# Antibody side chains against a bacterial UPF0033 domain

This site on a bacterial UPF0033 domain-containing protein posed a mixed chemical problem. Hydrophobic side chains on its strands and helix lay among charged ones, so an antibody Fv had to cover greasy surface without stranding charges away from water. All structures and outcomes here were computed, and the comparisons reflect predicted interfaces rather than measured affinities.

Target sequence: MTSAKILDVRGLSCPEPAMLTREALLSLGKGTLIVLSDSATSCHNIERTGKLAGWKAEVADEDDHSYRITLTK

Starting Fv: VH: QVQLVQSGAEVKKPGSSVKVSCKASGYTFTSYFINWVRQAPGQGLEWMGWIYPREDYTYYNPKFKGRVTITADKSTSTAYMELSSLRSEDTAVYYCARNARGRILAYWGQGTTVTVSS VL: DIVMTQSPDSLAVSLGERATINCRSSQSLGGLLGYQMLEWYQQKPGQPPKLLIYKASNRASGVPDRFSGSGSGTDFTLTISSLQAEDVAVYYCFHNYLDDFTFGGGTKVEIK

Co-folded model of the target and the binder:
């Protein structure tokens, strides 16, 4: 069983998903953050936000039209 | 229509364990969190933890010091909360709740009364 | 660890009058970006809680206009502009962000 921090921003409009992600990354400093998004635009913005903050980003499409972005540092 | 249906009331002795079920329907079970919240008689709401069933990720309120275990069975779309080493203070109504719009608790089960008495 | 403190513990209000419930957090909920992650829930006797307000001031679907939320930072308010009989309940604020999942202690609203 793994424990990770998860931020669910589905149902939120630009720019809230990326802004909340940036705030979460600043709070964590390092580790693993999983972000759940329901928009390709917000997914790309979240991925970019993570990379600019020095985090590694990996994106997975899920079968319910959602995206899971895994940010690690 | 999103529905969360919980198992029936339980009467337990101190020191034992209880496992409450929460059967979900009307949505893709693996895509949303199930939270557990309890309420002692005459008291407020207390958040216990959540599970994200797709990955079996869990997070627990440290107040319970490892006494709570939350699991999910994807084949039956059912989440479980197990509380061990029961004390009289654990007498409460236990709710499951699914998130919506990020993390808001929009859908609630009917509650399960757990009574811990000698 | 964020502590959510509600006041008053109970409140008696005449039908049609304004009810005001306060919630204070031990830390600012607005973060660096000002996004207020505070919710209000209504719980009637024998029922599970029901979402009223999210993001401090947004009414959930189906919630009457008499319910409004306001505030930012550490101080938040739920207002019922004209109390109705069906509004007799306990009201809870809730902060839900990352590792912080904390209910306030509740405010019981009764008819005077």
């Amino acid at each position: 069983m793994t424990s990770a921090k998860i931020l669910d921003v589905r149902g939120l409009s630009c720019p809230e998903p990326a802004m909340l992600t940036r705030e979460a990354l600043l709070s964590l400093g390092k580790g693993t953050l999983i972000v759940l998004s329901d928009s390709a635009t917000s997914c790309h913005n979240i991925e970019r936000t993570g990379k600019l903050a020095g985090w590694k980003a990996e994106v997975a499409d899920e079968d319910d039209h959602s995206y899971r972005i895994t940010l690690t540092k | 229509q999103v529905q969360l249906v919980q198992s029936g009331a339980e009467v337990k002795k101190p020191g034992s364990s209880v496992k409450v079920s929460c059967k979900a329907s009307g949505y893709t079970f693996t895509s949303y969190f199930i939270n557990w919240v309890r309420q002692a008689p005459g008291q407020g709401l207390e958040w216990m933890g959540w599970i994200y069933p797709r990955e079996d990720y869990t997070y627990y309120n440290p107040k319970f010091k490892g006494r709570v275990t939350i699991t999910a069975d994807k084949s039956t779309s059912t989440a479980y909360m197990e509380l061990s080493s029961l004390r009289s203070e654990d007498t409460a109504v236990y709710y499951c709740a699914r998130n919506a719009r990020g993390r808001i608790l929009a859908y609630w089960g009917q509650g399960t009364t757990v009574t811990v008495s000698s | 660890d964020i502590v959510m403190t509600q006041s008053p513990d109970s409140l008696a209000v005449s039908l049609g009058e304004r009810a005001t419930i306060n919630c204070r957090s031990s830390q600012s909920l607005g973060g660096l970006l000002g996004y207020q992650m505070l919710e209000w829930y209504q719980q009637k006797p024998g029922q599970p809680p029901k979402l009223l307000i999210y993001k401090a001031s947004n009414r959930a679907s189906g919630v009457p206009d008499r319910f409004s939320g306001s505030g930012s930072g550490t101080d938040f308010t739920l207002t019922i502009s004209s109390l109705q009989a069906e509004d007799v309940a306990v009201y809870y604020c809730f902060h839900n962000y990352l590792d912080d999942f904390t209910f306030g202690g509740g405010t019981k609203v009764e008819i005077k």

Numbering is sequential along each chain, not by an antibody scheme, and binder residues are marked heavy or light. Initially, the heavy chain covered target strand residues Ile6 and Leu36 and reached target Arg10, Glu62 and Arg68. The light chain met target Lys5 and the helix from Glu16 to Ala24. Each variant was made from, and compared with, the best design so far, called the incumbent.

## Variant 1: light Tyr97→Phe and Asp99→Leu

Predicted binding was weaker with light Tyr97→Phe and Asp99→Leu in CDR-L3. The tyrosine had rested on target Leu7 and hydrogen-bonded to the backbone of target Leu20, while the aspartate had formed a salt bridge with target Lys5. The variant could not be placed reliably. Both replacements removed polar groups that had partners, and either could have caused the decline.

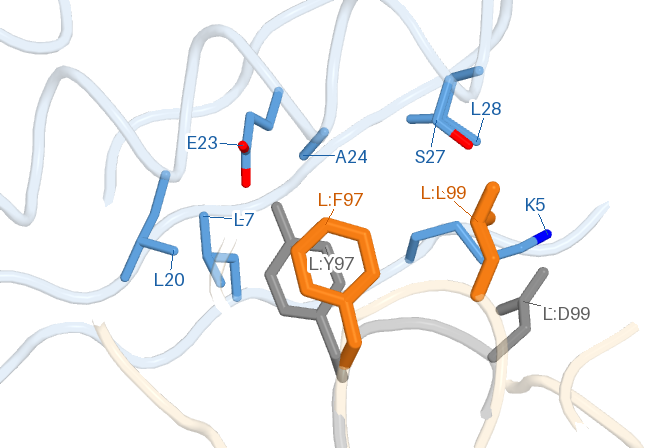
Light Tyr97→Phe and Asp99→Leu near target Lys5, Leu7 and Leu20, with old side chains gray, new ones orange and target residues blue. These views use one predicted model apiece and draw its polar contacts as dashes; some don't hold up in repeat predictions, and the text doesn't count them.

## Variant 2: heavy Arg54→Pro

Heavy Arg54→Pro in CDR-H2 lowered predicted affinity. The arginine had lain against target Glu62 and paired with its charge. No dependable pose emerged, but proline cannot make that salt bridge and may also have distorted the loop.

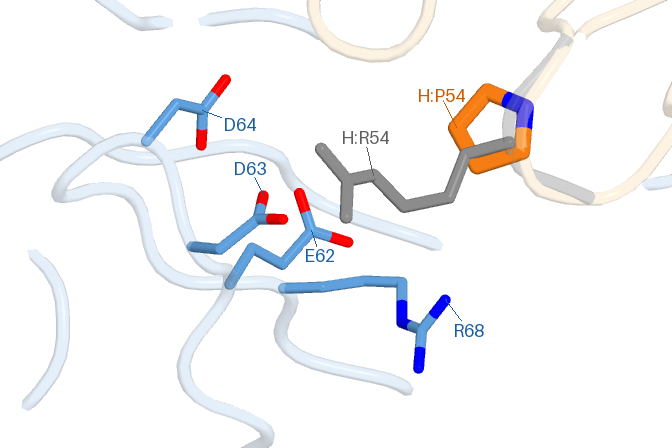
Heavy Arg54→Pro, overlaid on the incumbent's pose, near target Glu62, Asp63 and Asp64.

## Variant 3: heavy Tyr52→Phe

With heavy Tyr52→Phe in CDR-H2, the Fv was less likely to bind, by the model. Tyrosine had covered target Ile6 and Leu36 and hydrogen-bonded to target Glu62. Phenylalanine lacks only the hydroxyl, which suggested that this group helped in the starting design, although the pose was too uncertain to show how.

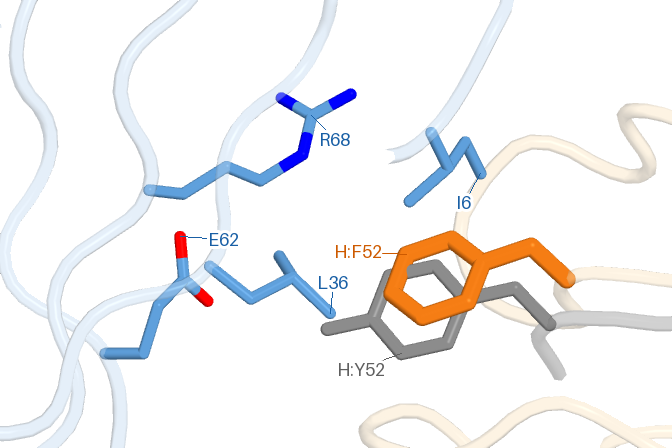
Heavy Tyr52→Phe beside target Ile6, Leu36 and Glu62.

## Variant 4: heavy Phe33→Lys

Heavy Phe33→Lys in CDR-H1 left predicted binding about the same and was not kept. The ring had touched target Ile6 and Leu36, whereas lysine reached only Ile6, plausibly through its long hydrocarbon stem. The bond from heavy Tyr52 to target Glu62 also disappeared, so that bond alone was an unlikely explanation for variant 3.

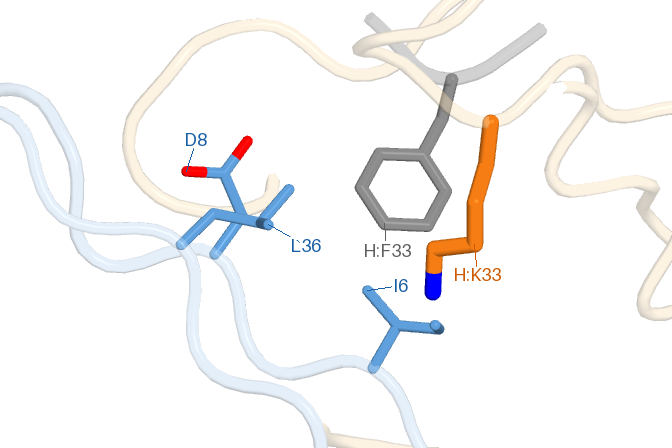
Heavy Phe33→Lys beside target Ile6, Asp8 and Leu36.

## Variant 5: heavy Tyr32→Trp and Asn99→Ile

Pairing heavy Tyr32→Trp in CDR-H1 with Asn99→Ile in CDR-H3 gave a design comparable by the score, and the incumbent stayed. Tryptophan lay against target Arg10 as tyrosine had. Isoleucine gave up asparagine's hydrogen bond to target Asp8 and only grazed that residue. Elsewhere, light Leu98 gained contact with target Leu7 and heavy Phe33 lost target Leu36, so small effects may have cancelled.

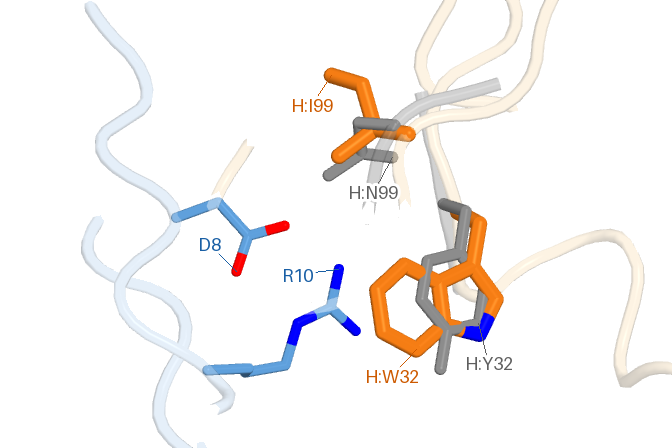
Heavy Tyr32→Trp and Asn99→Ile near target Asp8 and Arg10.

## Variant 6: heavy Arg103→Trp

Predicted affinity hardly moved with heavy Arg103→Trp in CDR-H3, which was set aside. Arginine had only brushed target Leu7 and Asp8, while the indole settled against target Ile6. That hydrophobic gain was perhaps offset as heavy Ser31 lost its bond to target Asp64 and heavy Phe33 left target Leu36.

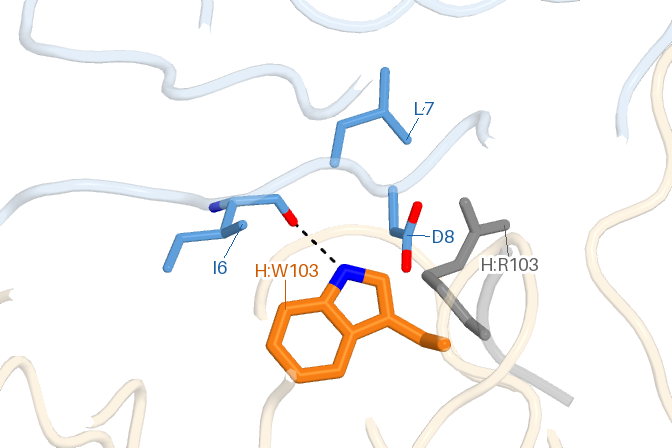
Heavy Arg103→Trp near target Ile6, Leu7 and Asp8.

## Variant 7: light Tyr35→Arg and Leu98→Phe

The variant carrying light Tyr35→Arg in CDR-L1 and Leu98→Phe in CDR-L3 was expected to be a weaker binder. Tyrosine had hydrogen-bonded to target Glu16 and covered both it and Leu20, and leucine had touched target Ala24. No trustworthy complex was obtained. Arginine might have covered the helix poorly despite the nearby acid, or phenylalanine might have been too bulky.

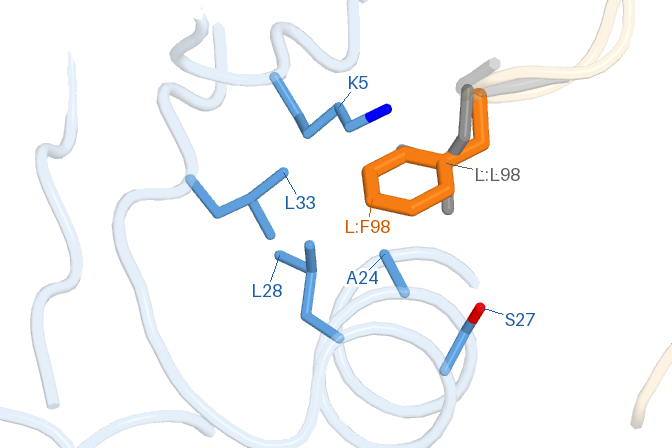
Light Leu98→Phe near target Lys5, Ala24 and Leu28.

## Variant 8: light Tyr35→His

Light Tyr35→His, made alone, was inferior by the score. With no reliable pose, the fate of the tyrosine's contacts with target Glu16 and Leu20 was unknown. Histidine's smaller, more polar ring was plausibly a poorer cover for the leucine.

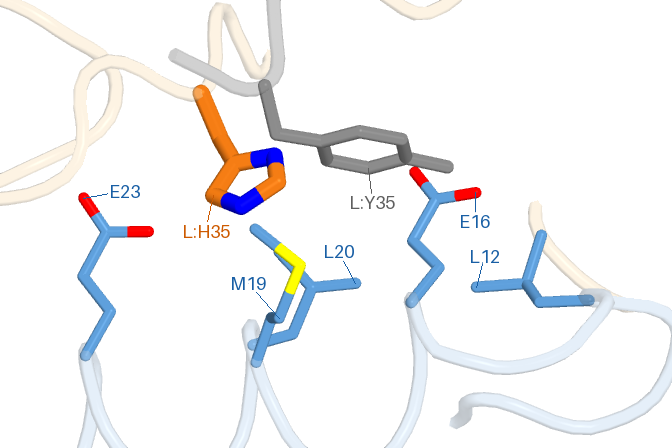
Light Tyr35→His beside target Glu16, Met19 and Leu20.

## Variant 9: heavy Phe33→Glu

Heavy Phe33→Glu weakened predicted binding. A carboxylate replaced the ring that had covered target Ile6 and Leu36, and the model found no convincing arrangement. Because lysine had been tolerated here, the sign of the charge seemed more important than loss of the ring, possibly through repulsion from nearby target Asp8.

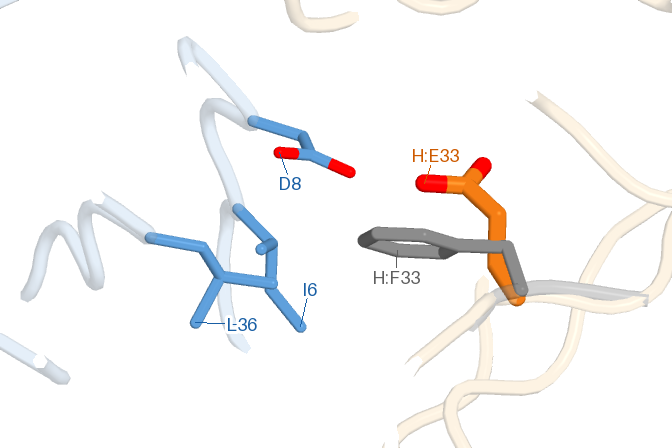
Heavy Phe33→Glu, overlaid on the incumbent's pose, near target Ile6, Asp8 and Leu36.

## Variant 10: heavy Gly102→Ala and light Leu98→Asn

By the model, heavy Gly102→Ala in CDR-H3 with light Leu98→Asn in CDR-L3 made binding less likely, leaving the starting design as incumbent. Glycine had shared a main-chain hydrogen bond with target Arg10, and leucine had rested on target Ala24. The new contacts could not be assigned. An added methyl may have strained the heavy loop, or the amide may have suited target Ala24 poorly.

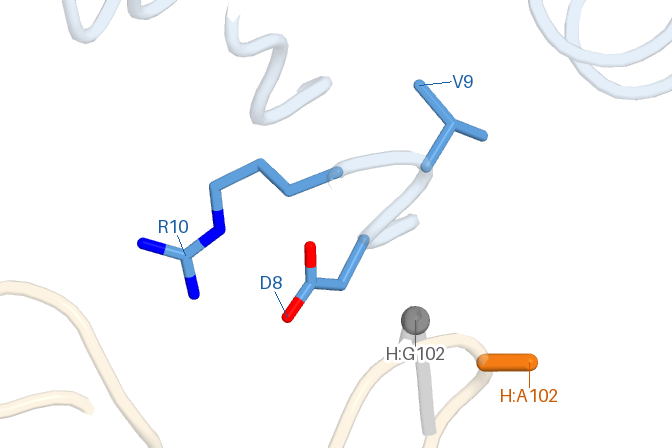
Heavy Gly102→Ala beside target Asp8, Val9 and Arg10.

## Variant 11: heavy Ser31→Phe and Tyr57→Arg

Heavy Ser31→Phe in CDR-H1 and Tyr57→Arg in CDR-H2 together raised predicted affinity, and both entered the incumbent. Phenylalanine kept the backbone hydrogen bond to target Arg10 and lay against target Asp64, to which serine had hydrogen-bonded. Arginine surrendered tyrosine's contacts with target Thr2, Ile6 and Ile34 and approached the like charge of target Arg68.

Heavy Tyr52 lost its bond to target Glu62, while light Tyr35, Lys55 and Tyr97 gained packing against target Met19, Glu16 and Ala24, respectively. The local contacts did not readily explain the improvement. Closer seating on the helix may have helped, but neither replacement could be credited alone.

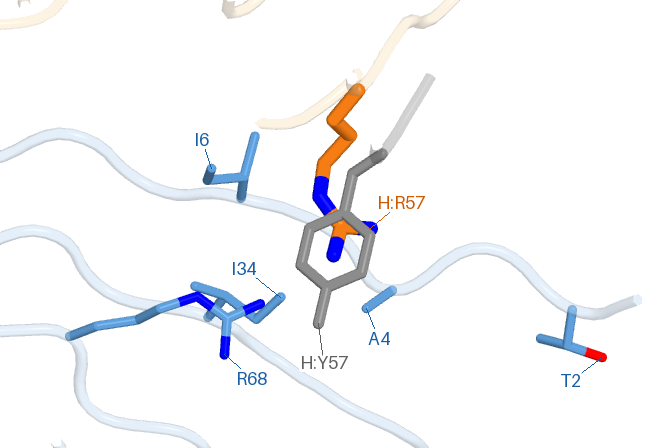
Heavy Tyr57→Arg near target Thr2, Ile6, Ile34 and Arg68.

## Variant 12: heavy Arg57→Thr

Heavy Arg57→Thr was inferior to the new incumbent by the score, so arginine remained. Threonine removed the like-charge approach to target Arg68 and touched target Ile6, and heavy Arg54 gained a salt bridge with target Asp63. These apparently favorable changes did not account for the result.

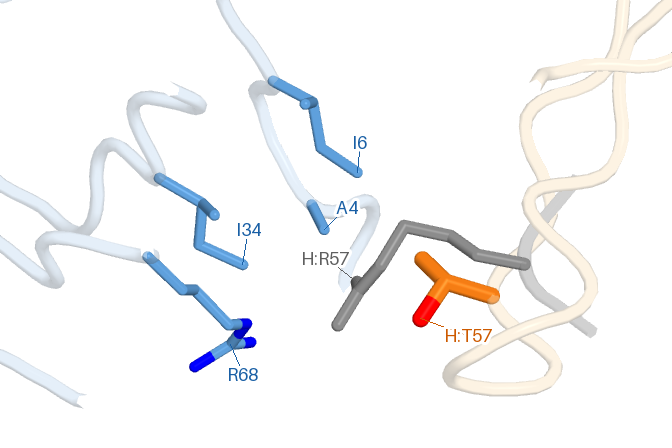
Heavy Arg57→Thr near target Ala4, Ile6 and Arg68.

## Variant 13: heavy Glu55→Tyr

Predicted binding was stronger with heavy Glu55→Tyr in CDR-H2, which was carried forward. Glutamate had formed a salt bridge with target Arg68 but sat close to target Glu62. Tyrosine hydrogen-bonded to that acid and spread across target Ile6, Leu36, Glu62 and Arg68. Relieving repulsion while covering hydrophobic strand surface probably outweighed the lost ion pair.

Nearby, heavy Arg57 left target Arg68 and bonded to the backbone of target Ala4. Heavy Arg54 paired with target Asp63, though it also neared target Arg10, and light Tyr97 lost its packing against target Ala24.

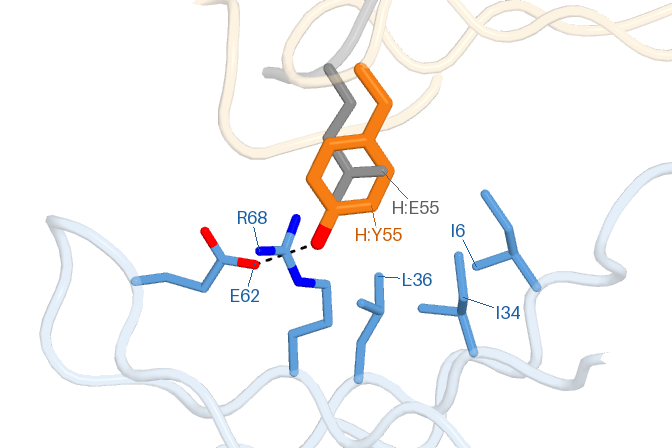
Heavy Glu55→Tyr among target Ile6, Leu36, Glu62 and Arg68.

## Variant 14: light Tyr35→Phe and Asp99→Asn

With light Tyr35→Phe in CDR-L1 and Asp99→Asn in CDR-L3, the Fv was expected to be a stronger binder and became the incumbent. By this stage the tyrosine had no consistent target contact, whereas phenylalanine covered target Glu16, Met19 and Leu20. Asparagine lost the salt bridge to target Lys5 and only skimmed it and Ile6. Heavy Arg101 also gained contact with target Gly11, and light Leu33 with target Glu23.

A preference for a nonpolar ring over this helix would fit the earlier arginine and histidine results, although the two replacements were not tested separately.

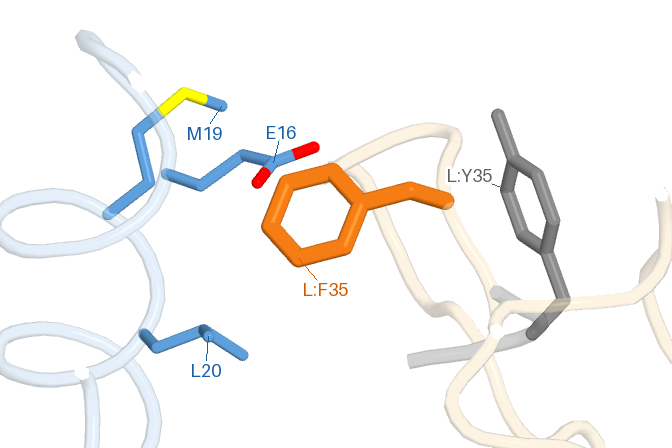
Light Tyr35→Phe beside target Glu16, Met19 and Leu20, with the old binder overlaid on the new pose.

## Variant 15: heavy Tyr55→Asp and light Leu98→Ile

Predicted affinity was far lower after heavy Tyr55→Asp in CDR-H2 and light Leu98→Ile in CDR-L3. Tyrosine had spanned the target's strands and bonded to Glu62 there, while leucine had touched target Lys5 and Ala24. No credible pose resulted. Aspartate probably uncovered the hydrophobic patch and restored repulsion from target Glu62, though isoleucine's different branching could have contributed.

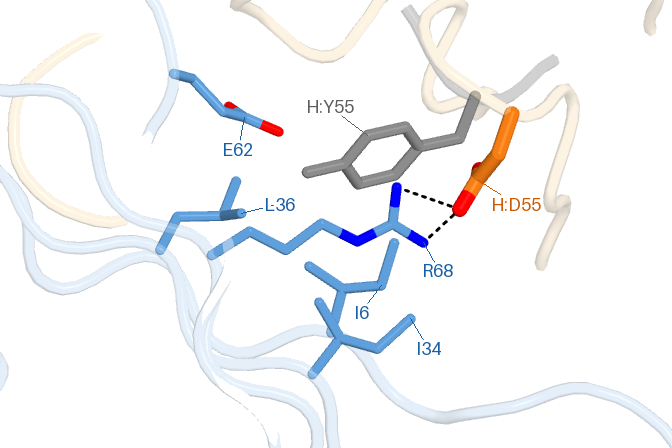
Heavy Tyr55→Asp among target Ile6, Leu36, Glu62 and Arg68.

## Variant 16: heavy Arg54→Asn and light Tyr97→Ile

Heavy Arg54→Asn in CDR-H2 with light Tyr97→Ile in CDR-L3 left the Fv much less likely to bind, by the model. Arginine's salt bridges to target Glu62, Asp63 and Asp64 gave way to a hydrogen bond with Glu62. Tyrosine had rested on target Leu20 and bonded to the backbones of Leu20 and Ala24, but isoleucine held no lasting contact.

The pose shifted, separating heavy Phe33 from target Leu36 and light Leu98 from target Lys5, and breaking the bond between heavy Gly102 and target Arg10. Losing either the charged anchor or the helix anchor could have unsettled the complex.

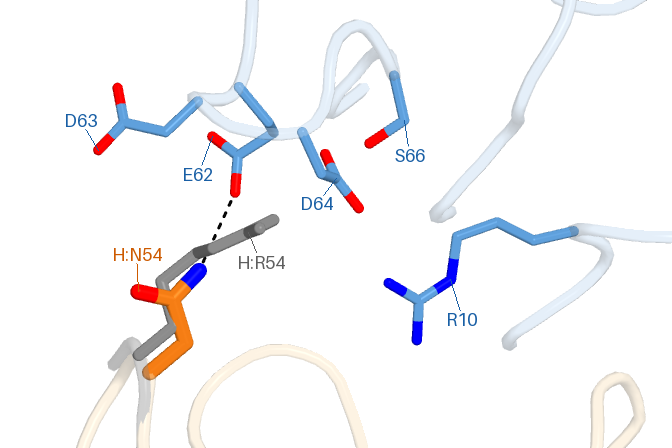
Heavy Arg54→Asn near target Arg10, Glu62, Asp63 and Asp64.

## Variant 17: heavy Phe31→Tyr and Tyr52→Phe

Heavy Phe31→Tyr in CDR-H1 and Tyr52→Phe in CDR-H2 left predicted affinity essentially unchanged, and neither was retained. Heavy Tyr31 kept the existing contacts and added a hydrogen bond to the backbone of target Asp63. Heavy Phe52 still touched target Leu36 but lost Ile6 and the bond that tyrosine had by then made to target Arg10. Packing also lapsed between heavy Tyr55 and target Ile6, and between light Tyr97 and target Leu20.

The new bond may have compensated, or the hydroxyl at heavy 52 may have mattered less than in variant 3.

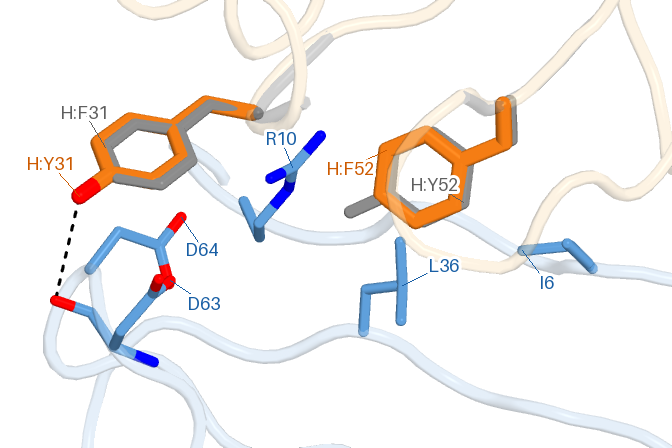
Heavy Phe31→Tyr and Tyr52→Phe near target Ile6, Arg10, Leu36, Asp63 and Asp64.

## Variant 18: light Lys55→Tyr

Light Lys55→Tyr in CDR-L2 made predicted binding far weaker. Lysine had formed a salt bridge with target Glu16, which a neutral ring cannot reproduce. Although the variant's placement was uncertain, so large a decline from one replacement suggested that this charge pair was an important anchor.

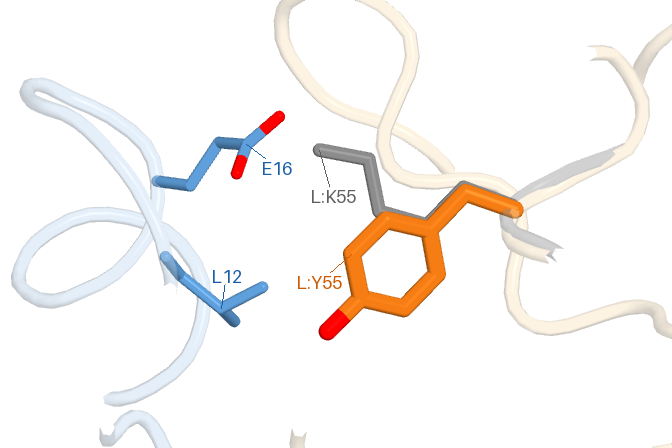
Light Lys55→Tyr, overlaid on the incumbent's pose, near target Leu12 and Glu16.

## The final incumbent

Variant 14 was the best design, carrying heavy Ser31→Phe, Glu55→Tyr and Tyr57→Arg with light Tyr35→Phe and Asp99→Asn. It was far superior to the start by the score, and its interface was predicted with moderate confidence.

Final Fv: VH: QVQLVQSGAEVKKPGSSVKVSCKASGYTFTFYFINWVRQAPGQGLEWMGWIYPRYDRTYYNPKFKGRVTITADKSTSTAYMELSSLRSEDTAVYYCARNARGRILAYWGQGTTVTVSS VL: DIVMTQSPDSLAVSLGERATINCRSSQSLGGLLGFQMLEWYQQKPGQPPKLLIYKASNRASGVPDRFSGSGSGTDFTLTISSLQAEDVAVYYCFHNYLNDFTFGGGTKVEIK

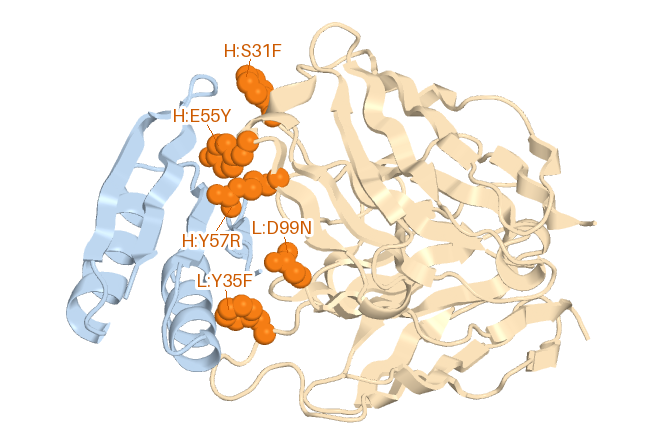
The final complex, with the target pale blue, the binder pale orange and side chains that differ from the start as orange spheres.

## What the predictions favored

Over target Ile6 and Leu36, the predictions favored an aromatic cluster of heavy Phe33, Trp50, Tyr52 and Tyr55. Tyrosine at heavy 55 gave the only isolated gain, combining hydrophobic cover with a hydrogen bond to target Glu62. Along the target helix, the preferred design placed nonpolar light Leu33, Phe35 and Leu98 beside light Tyr97, which bonded to the target backbone.

Around these patches, positive side chains were favored opposite acids: light Lys55 at target Glu16, and heavy Arg54 at target Glu62 to Asp64. Heavy Gly102 and the backbone of heavy Phe31 held target Arg10. Arginine was preferred to threonine at heavy 57, for unclear reasons.

The predictions argued against acids at heavy 33 or 55, histidine at light 35, and removal of either positive anchor. Arginine at light 35 and replacements of light Tyr97, light Leu98 or heavy Gly102 were also disfavored, but only in pairs, so those warnings were less certain.